The binder, an antibody Fv, covers a surface of helices, strands and loops on the bacterial CdiA-CT RNase A domain-containing protein from Clostridium. VH lies mainly against the helices and an adjoining histidine-bearing loop, while VL meets the strands and their neighbouring turns.

Target sequence: MENKVQGNENEGTAEAVNILKNVGDDILDVMESSGGHTLDRHVGKSKEYLIERTKKLKGKGATTYISKETATKSVKDVLSKNSNDIVEWLNNSTDARLTIKTEHSFDVGSGVLKNTDTLAEGLRKTVTAIERTNDNELGFRIITSYPVFN

Starting design: VH: EVQLVESGPALVKPTQTLTLTCSFSGFDVDLEFNYISWIRQPPGKALEWLALIDLSEGSKYITYSSSLKTRLTISKDTSKSQVVLTMTNMDPVDTATYYCARQGLDEGILAWYLDLWGRGTLVTVSS VL: QPVLTQPPSASGTPGQRVTISCSGSSSDSRSYDVSWYQQVPGTAPKLLIYGNNQRPSGVPDRFSGSKSATSASLAISGLQSEDEADYYCAALDVSLGRRWVFGGGTKLTVL

Backbone model:
Amino acid sequence: MENKVQGNENEGTAEAVNILKNVGDDILDVMESSGGHTLDRHVGKSKEYLIERTKKLKGKGATTYISKETATKSVKDVLSKNSNDIVEWLNNSTDARLTIKTEHSFDVGSGVLKNTDTLAEGLRKTVTAIERTNDNELGFRIITSYPVFN
Amino acid sequence: EVQLVESGPALVKPTQTLTLTCSFSGFDVDLEFNYISWIRQPPGKALEWLALIDLSEGSKYITYSSSLKTRLTISKDTSKSQVVLTMTNMDPVDTATYYCARQGLDEGILAWYLDLWGRGTLVTVSS
Amino acid sequence: QPVLTQPPSASGTPGQRVTISCSGSSSDSRSYDVSWYQQVPGTAPKLLIYGNNQRPSGVPDRFSGSKSATSASLAISGLQSEDEADYYCAALDVSLGRRWVFGGGTKLTVL
Repeated sequence: MENKVQGNENEGTAEAVNILKNVGDDILDVMESSGGHTLDRHVGKSKEYLIERTKKLKGKGATTYISKETATKSVKDVLSKNSNDIVEWLNNSTDARLTIKTEHSFDVGSGVLKNTDTLAEGLRKTVTAIERTNDNELGFRIITSYPVFN
Repeated sequence: EVQLVESGPALVKPTQTLTLTCSFSGFDVDLEFNYISWIRQPPGKALEWLALIDLSEGSKYITYSSSLKTRLTISKDTSKSQVVLTMTNMDPVDTATYYCARQGLDEGILAWYLDLWGRGTLVTVSS
Repeated sequence: QPVLTQPPSASGTPGQRVTISCSGSSSDSRSYDVSWYQQVPGTAPKLLIYGNNQRPSGVPDRFSGSKSATSASLAISGLQSEDEADYYCAALDVSLGRRWVFGGGTKLTVL
């Protein structure tokens, strides 16, 4: 078990922040292979898929990133903008999970509210949920990441 | 109707390999988060979790009990709606009822659960 | 792996409220989501509570869950004779790859 991002005190904080600001373009593929579902559930989904998904979910609606390219750009932006908060959580929090809300300067995707069949486009906010793990060098995995309604 | 059914031998001799199959039906693996977990229960004793596998077609995510990982292998064939667990070098202490269960996620609160269990299959390990 | 501790037994009379506790063995204050399962002897376990306090469809509202910083509890109000069963808490151990840990179980007797 390697704990590269989960640094040991302040000495490693700047290094950990830099790692998060420079994750590779394969981040979502890596996370999917370690138990994430962003690509499977929230990338490139049709309006019909989203409508059907709202029937299975307890939440307000179902959303999708425009494409894998947009999802990757969005998640890299999440990790970069929130790197200090993530490192603080890794080092000092007792919570097993962290939910991160981020507003982006670009369109990330679209969604359908429960009990509607109207596609809301131009979403610019996301939620990314991460959980601790000893199974990778980052010290966390991304459970899921998805656009949220404005 | 959602169902999980375990199948396999009722009797296994010590040192043999146990192969158990979990056949699942009625839930939509494309629209819901689904793992299959295996859990066992020796007669009169507590539940013990063994392994899980993610049913998502592209996923290779698998986790094993740390104490049993060298003896366990889990695999899936989603085209047949089956999950297979093998456990090597069986011993009389492995006598138990073996269950498969669906593990899902409530995305709204990010909580995992085991909401559907098969009826279980008793495996006796005896010479 | 963390150990979840439950009392081995509990009892009550019809109509009473009974609570069953579940606590972790380590000083690790990391948060776990707790689930509760009912097992009538000779049957498979049935989910009662997940996410500390969420009740799936079909579970009566006399079953409730709660969690404090150090422990979790299952409460059964209006105890009925059919509630006589074994009760297990379970937690997801996220640090070890989302593996489940079960408590030792509590045998509930309805007098």

All structures and binding effects here are predicted by computation, with no experimental measurement. Numbering runs sequentially along each chain, not by an antibody scheme. Binder residues are marked VH or VL; unmarked residues belong to the target. Each round is compared with the baseline, the best design so far.

## Round 1: VL 98

VL Arg98→Glu replaces a CDR-L3 arginine that forms a salt bridge with Glu131 and hydrogen-bonds to the Gly35 backbone. The variant is predicted to underperform the baseline by a wide margin and is discarded. It cannot be placed reliably on the target, so its contacts are unknown, but repulsion from Glu131 is a plausible cause.

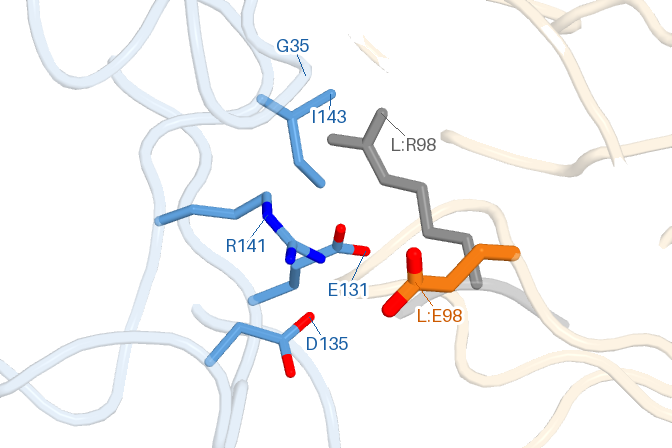
VL Arg98→Glu overlaid on the earlier pose near Gly35, Glu131 and Arg141, with the old side chain gray, the new orange and target residues blue. Each close-up shows one of several predicted models, with close polar atoms joined by dashes; only those that persist from model to model count as bonds in the text.

## Round 2: VH 107

VH Glu107→Arg reverses a CDR-H3 charge that pairs with Arg53 and hydrogen-bonds to His42. According to the structural model, binding is essentially unaffected, and the baseline stands. The arginine still reaches His42 and packs against Tyr146, perhaps offsetting its unfavourable proximity to Arg53.

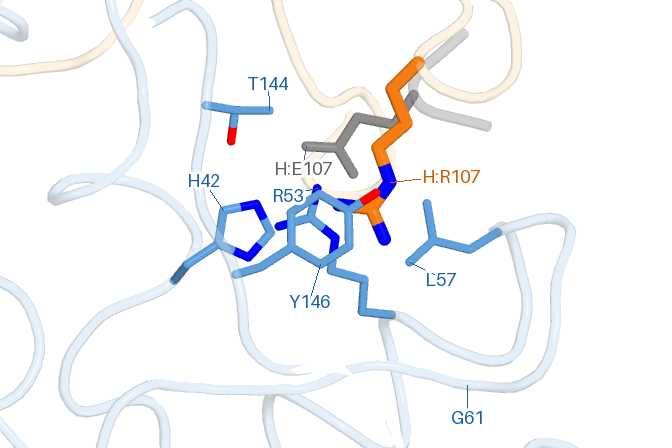
VH Glu107→Arg beside His42, Arg53 and Tyr146.

## Round 3: VH 30 and 61

VH Asp30→Gln alters a residue whose backbone bonds to Arg41 and Tyr49, and VH Tyr61→Lys removes a ring lying against Ser34 and Gly35. Their predicted effect is to leave binding about as it is, so neither is kept. The glutamine preserves the backbone bonds, while the lysine covers Gly35 and bonds to the backbone of target Glu32, apparently an even exchange.

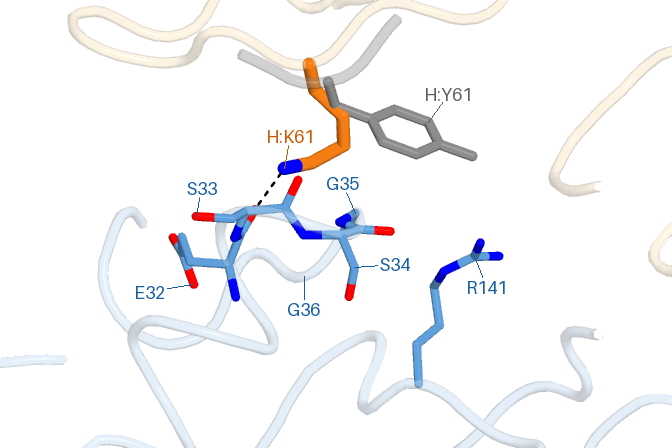
VH Tyr61→Lys near target Glu32, Ser34 and Gly35.

## Round 4: VL 95

VL Ser95→Ile changes a CDR-L3 residue that holds Asn134 through backbone hydrogen bonds. Put simply, the binder is expected to stick more tightly, and it becomes the baseline. Isoleucine retains the backbone pairing and packs against both Arg132 and Asn134, probably burying surface that serine is too small to cover.

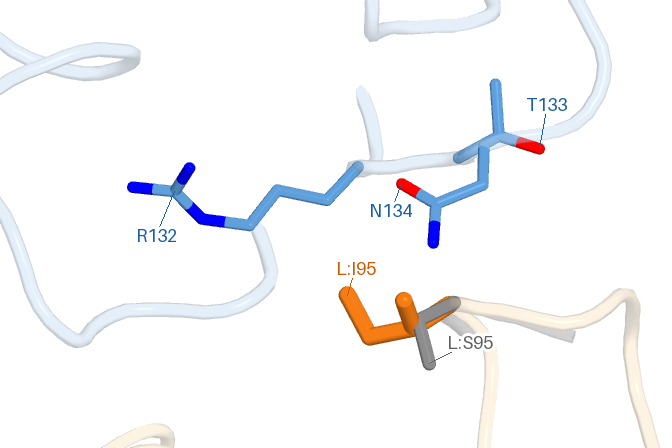
VL Ser95→Ile beside Arg132, Thr133 and Asn134.

## Round 5: VH 109 and VL 95

VH Ile109→Thr modifies a residue that only grazes Arg97, and VL Ile95→Pro replaces the side chain spanning Arg132 and Asn134. This binder underperforms the baseline in the prediction and is dropped. The threonine makes no lasting contact; the proline keeps the backbone pairing but packs only against Arg132. Lost packing may matter, though neither substitution can be singled out.

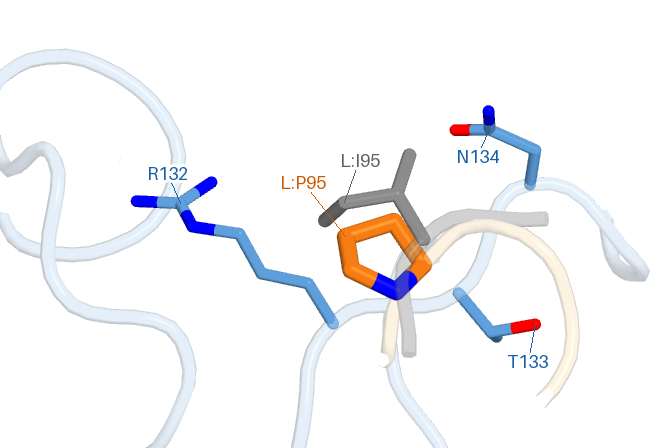
VL Ile95→Pro beside Arg132, Thr133 and Asn134.

## Round 6: VH 35, VL 30 and 50

VH Tyr35→Phe affects a ring resting on His37, VL Arg30→Lys a side chain against target Thr94 and Arg132, and framework VL Tyr50→Asn a marginal contact with Lys58. According to the model, binding decreases, and all are rejected. The phenylalanine and asparagine disengage, while the lysine retains only Arg132, still an awkward like charge. The thinner interface probably accounts for the loss.

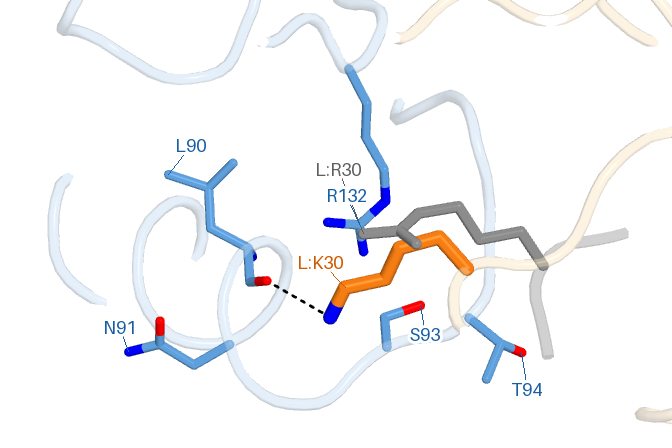
VL Arg30→Lys near target Thr94 and Arg132.

## Round 7: VH 33, VL 30 and 94

VH Phe33→Tyr, VL Arg30→Val and VL Val94→Thr change residues packed against His37, target Thr94 and Arg132, and Glu131, respectively. Their computed effect is to strengthen binding, and all are carried forward. The tyrosine adds Arg41 packing and a hydrogen bond to Arg53. The valine sits against Ala96 and Arg132 without charge repulsion, and the threonine gains hydrogen bonds to the Arg132 backbone and Thr133. Each could help; their shares are unresolved.

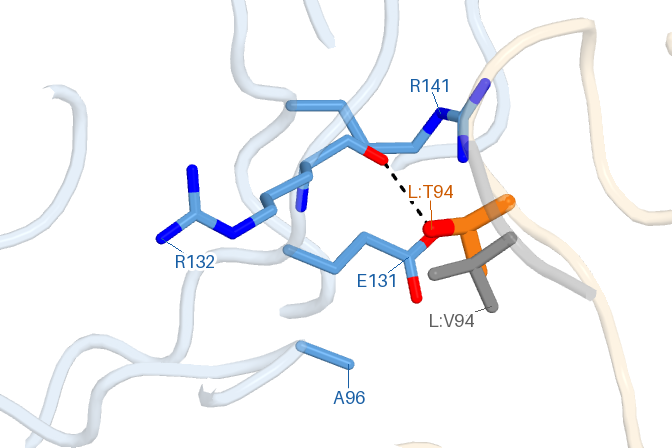
VL Val94→Thr beside Glu131 and Arg132.

## Round 8: VH 109

VH Ile109→Tyr enlarges the CDR-H3 residue that brushes Arg97. The binder is expected to stick less tightly, so isoleucine stays. Tyrosine contacts the target no better, and VH Tyr33 loses its bond to Arg53, but the contacts offer no clear explanation.

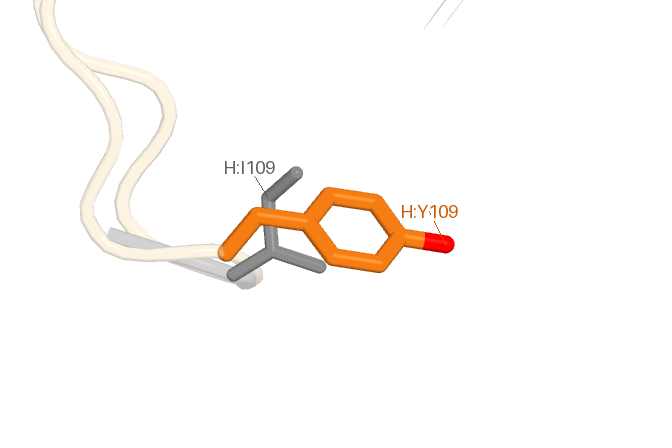
VH Ile109→Tyr, with no target residue close enough to draw.

## Round 9: VH 33, 107 and 112

VH Tyr33→Asn removes the ring against His37 and Arg41; VH Glu107→Ser shortens a residue reaching His42, Arg53, Thr144 and Tyr146; VH Trp112→Asn replaces one skimming Glu131 and Ile143. The variant is predicted to underperform the baseline and is set aside. VH Asn33 still engages His37 and Arg41, but VH Ser107 loses steady contact and VH Asn112 merely grazes Arg97. Vacating the His42 and Arg53 region is one likely cost.

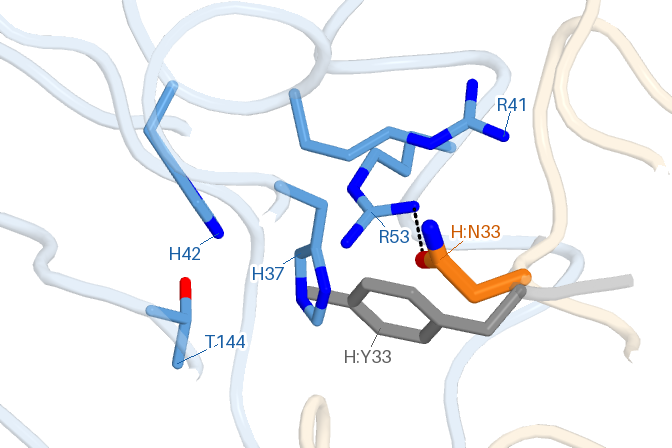
VH Tyr33→Asn near His37, Arg41 and Arg53.

## Round 10: VH 35, VL 50 and 95

VH Tyr35→Met and VL Tyr50→Arg replace tyrosines now hydrogen-bonded to His37 and Lys58, respectively, while VL Ile95→Tyr changes the residue covering Arg132 and Asn134. According to the model, binding decreases sharply, and the baseline stands. Both hydrogen bonds vanish, and the new tyrosine packs against Asn134 alone. These losses probably accumulate, perhaps compounded by introducing arginine near Lys58.

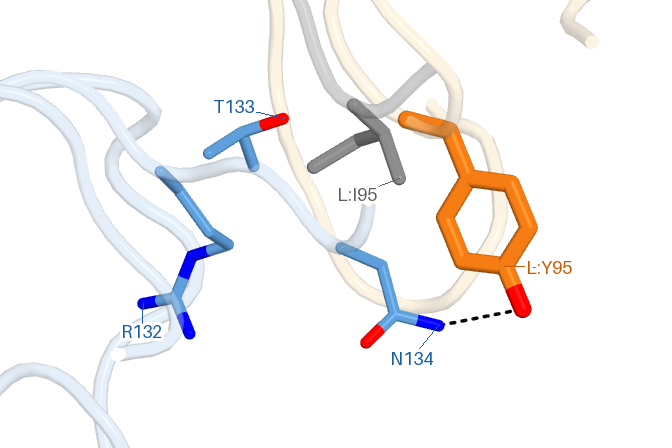
VL Ile95→Tyr beside Arg132, Thr133 and Asn134.

## Round 11: VH 56, VL 29 and 32

VH Ser56→Asp alters a hydrogen-bond partner of Asp40 and Arg41; VL Ser29→Thr and VL Tyr32→His alter faint contacts with target Thr94 and Ala96. Their predicted effect is to leave binding much as it is, and none is adopted. The histidine settles against Ala96, and the threonine remains peripheral. The aspartate bonds to His37 and pairs with Arg41, gains that nearby Asp40 may cancel.

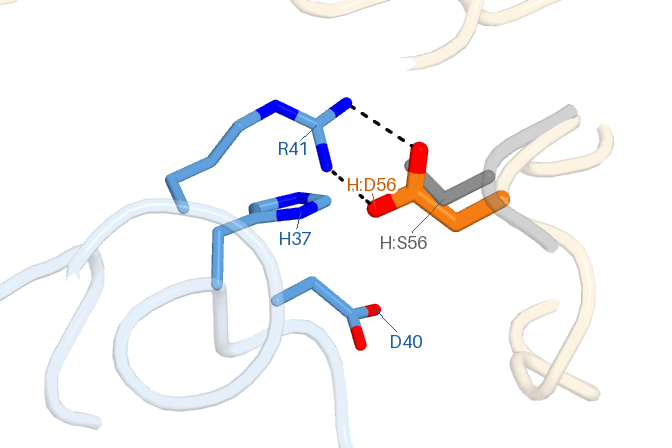
VH Ser56→Asp among His37, Asp40 and Arg41.

## Round 12: VH 31

VH Leu31→Pro replaces a CDR-H1 side chain lying along a helix at Tyr49, Glu52, Arg53 and Lys56. The modelled binder sticks less tightly, so leucine is retained. Proline makes only a backbone bond to Arg41, and neighbouring CDR-H1 contacts disappear. Its compact ring probably cannot cover the helix and may distort the loop.

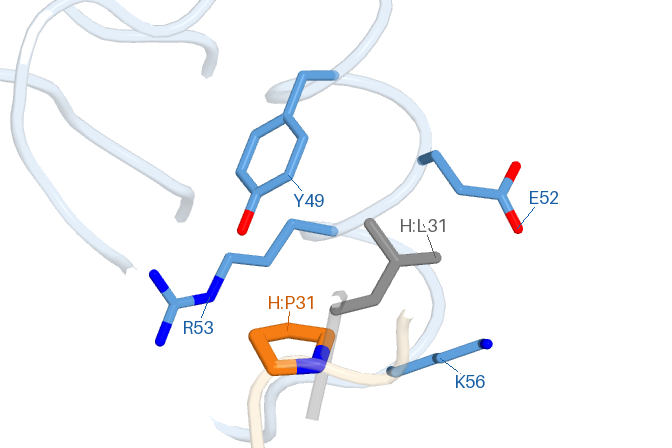
VH Leu31→Pro near Tyr49, Glu52, Arg53 and Lys56.

## Round 13: VH 54 and 56, VL 98

VH Asp54→Gln neutralises a charge near Asp40, VH Ser56→Asp again alters the partner of Asp40 and Arg41, and VL Arg98→Lys changes the link between Gly35 and Glu131. This binder is predicted to underperform the baseline and is discarded. The glutamine packs against His37, and the aspartate behaves as before. Lysine keeps the Glu131 salt bridge but loses Gly35, suggesting, without isolating the effect, that arginine offers more than charge.

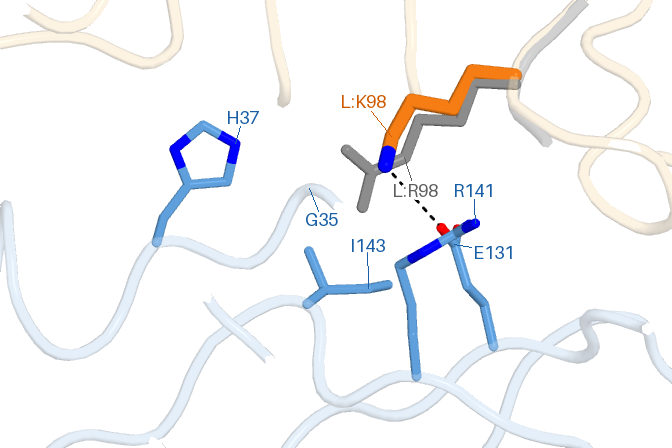
VL Arg98→Lys near Gly35, Glu131 and Arg141.

## Round 14: VL 30

VL Val30→Phe enlarges the CDR-L1 residue against Ala96 and Arg132. According to the model, binding is virtually unaffected, and valine stays. The ring finds no stable contact, which suggests that packing here contributes little.

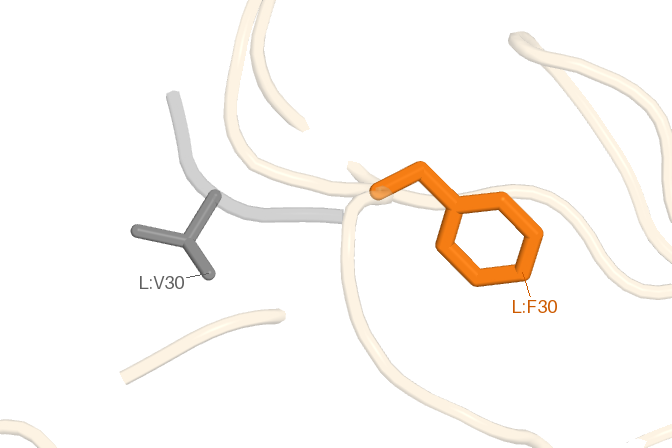
VL Val30→Phe, with the old binder overlaid on the new pose and no target residue close enough to draw.

## Round 15: VH 61

VH Tyr61→Ser shrinks the CDR-H2 residue covering Ser34 and Gly35. Its computed effect is to weaken binding, and it is rejected. Serine scarcely reaches Gly35. Since lysine is tolerated in round 3, reach seems more important than aromaticity.

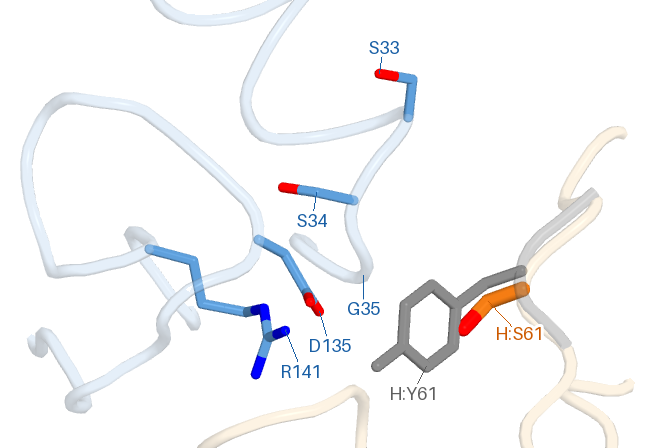
VH Tyr61→Ser near Ser34 and Gly35.

## Round 16: VH 33

VH Tyr33→Lys replaces the ring engaging His37, Arg41 and Arg53. Put simply, the binder is expected to stick less tightly, and tyrosine remains. Lysine makes only glancing contact with Arg41, probably because a positive charge suits this basic patch poorly.

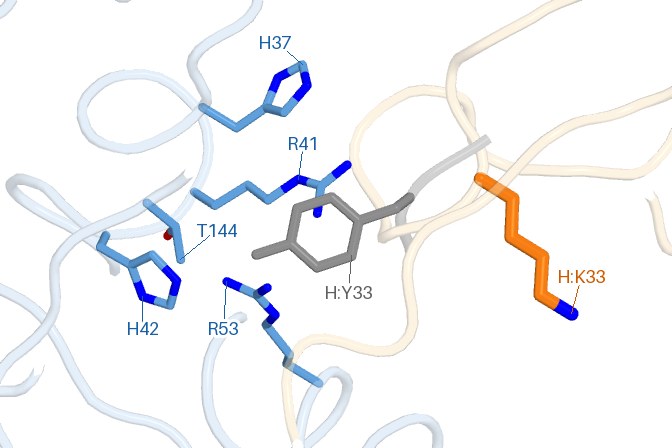
VH Tyr33→Lys near His37, Arg41 and Arg53.

## Round 17: VH 108 and 110

VH Gly108→Glu adds a side chain where there is no persistent contact, and VH Leu110→Phe enlarges a residue against Arg97 and Ala129. The variant is predicted to outbind the baseline, and both are kept. The glutamate rests on Gly59, while the phenylalanine extends its packing to Thr99, Val127, Thr144 and Tyr146. CDR-H3 also gains backbone bonds to Arg97 and Tyr146. Fuller coverage of the strands is a likely reason, although the substitutions are not tested separately.

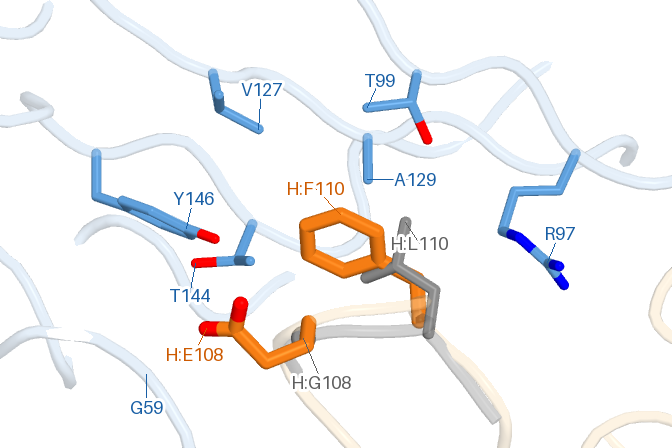
VH Leu110→Phe and VH Gly108→Glu near Gly59, Arg97, Thr99, Val127, Ala129, Thr144 and Tyr146.

## What the target asks of a binder

The best design carries VH Phe33→Tyr, VH Gly108→Glu, VH Leu110→Phe, VL Arg30→Val, VL Val94→Thr and VL Ser95→Ile. It is predicted to bind far better than the starting design, with a confidently modelled interface.

Final design: VH: EVQLVESGPALVKPTQTLTLTCSFSGFDVDLEYNYISWIRQPPGKALEWLALIDLSEGSKYITYSSSLKTRLTISKDTSKSQVVLTMTNMDPVDTATYYCARQGLDEEIFAWYLDLWGRGTLVTVSS VL: QPVLTQPPSASGTPGQRVTISCSGSSSDSVSYDVSWYQQVPGTAPKLLIYGNNQRPSGVPDRFSGSKSATSASLAISGLQSEDEADYYCAALDTILGRRWVFGGGTKLTVL

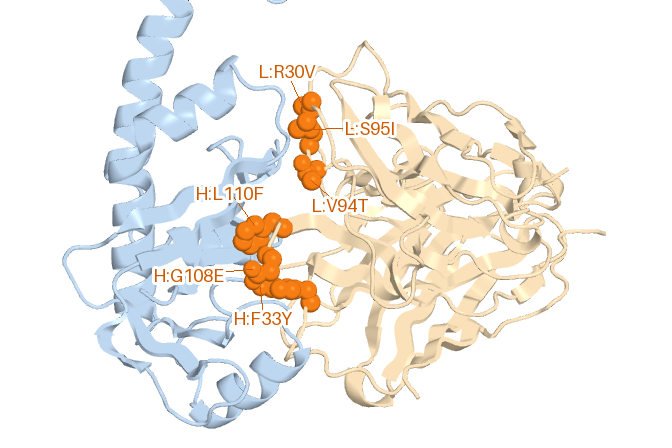
The final complex, with the target pale blue, the binder pale orange and side chains differing from the start as orange spheres.

Single substitutions give the clearest guidance. The predictions favour arginine at VL 98 facing Glu131, isoleucine at VL 95 across Arg132 and Asn134, leucine at VH 31 along the helix, tyrosine at VH 33 by His37 and Arg41, and a long side chain at VH 61 over Gly35.

From combined substitutions, they also favour phenylalanine at VH 110 against the strands, with glutamate at VH 108, threonine at VL 94 for hydrogen bonding, tyrosine at VH 35 beside His37, and an uncharged VL 30. At VH 107, reaching His42 appears to matter more than charge.

The predictions argue against an acid at VL 98, lysine at VH 33, proline at VH 31, serine at VH 61 and tyrosine at VH 109. Added bulk seems useful only where there is target surface for it to cover.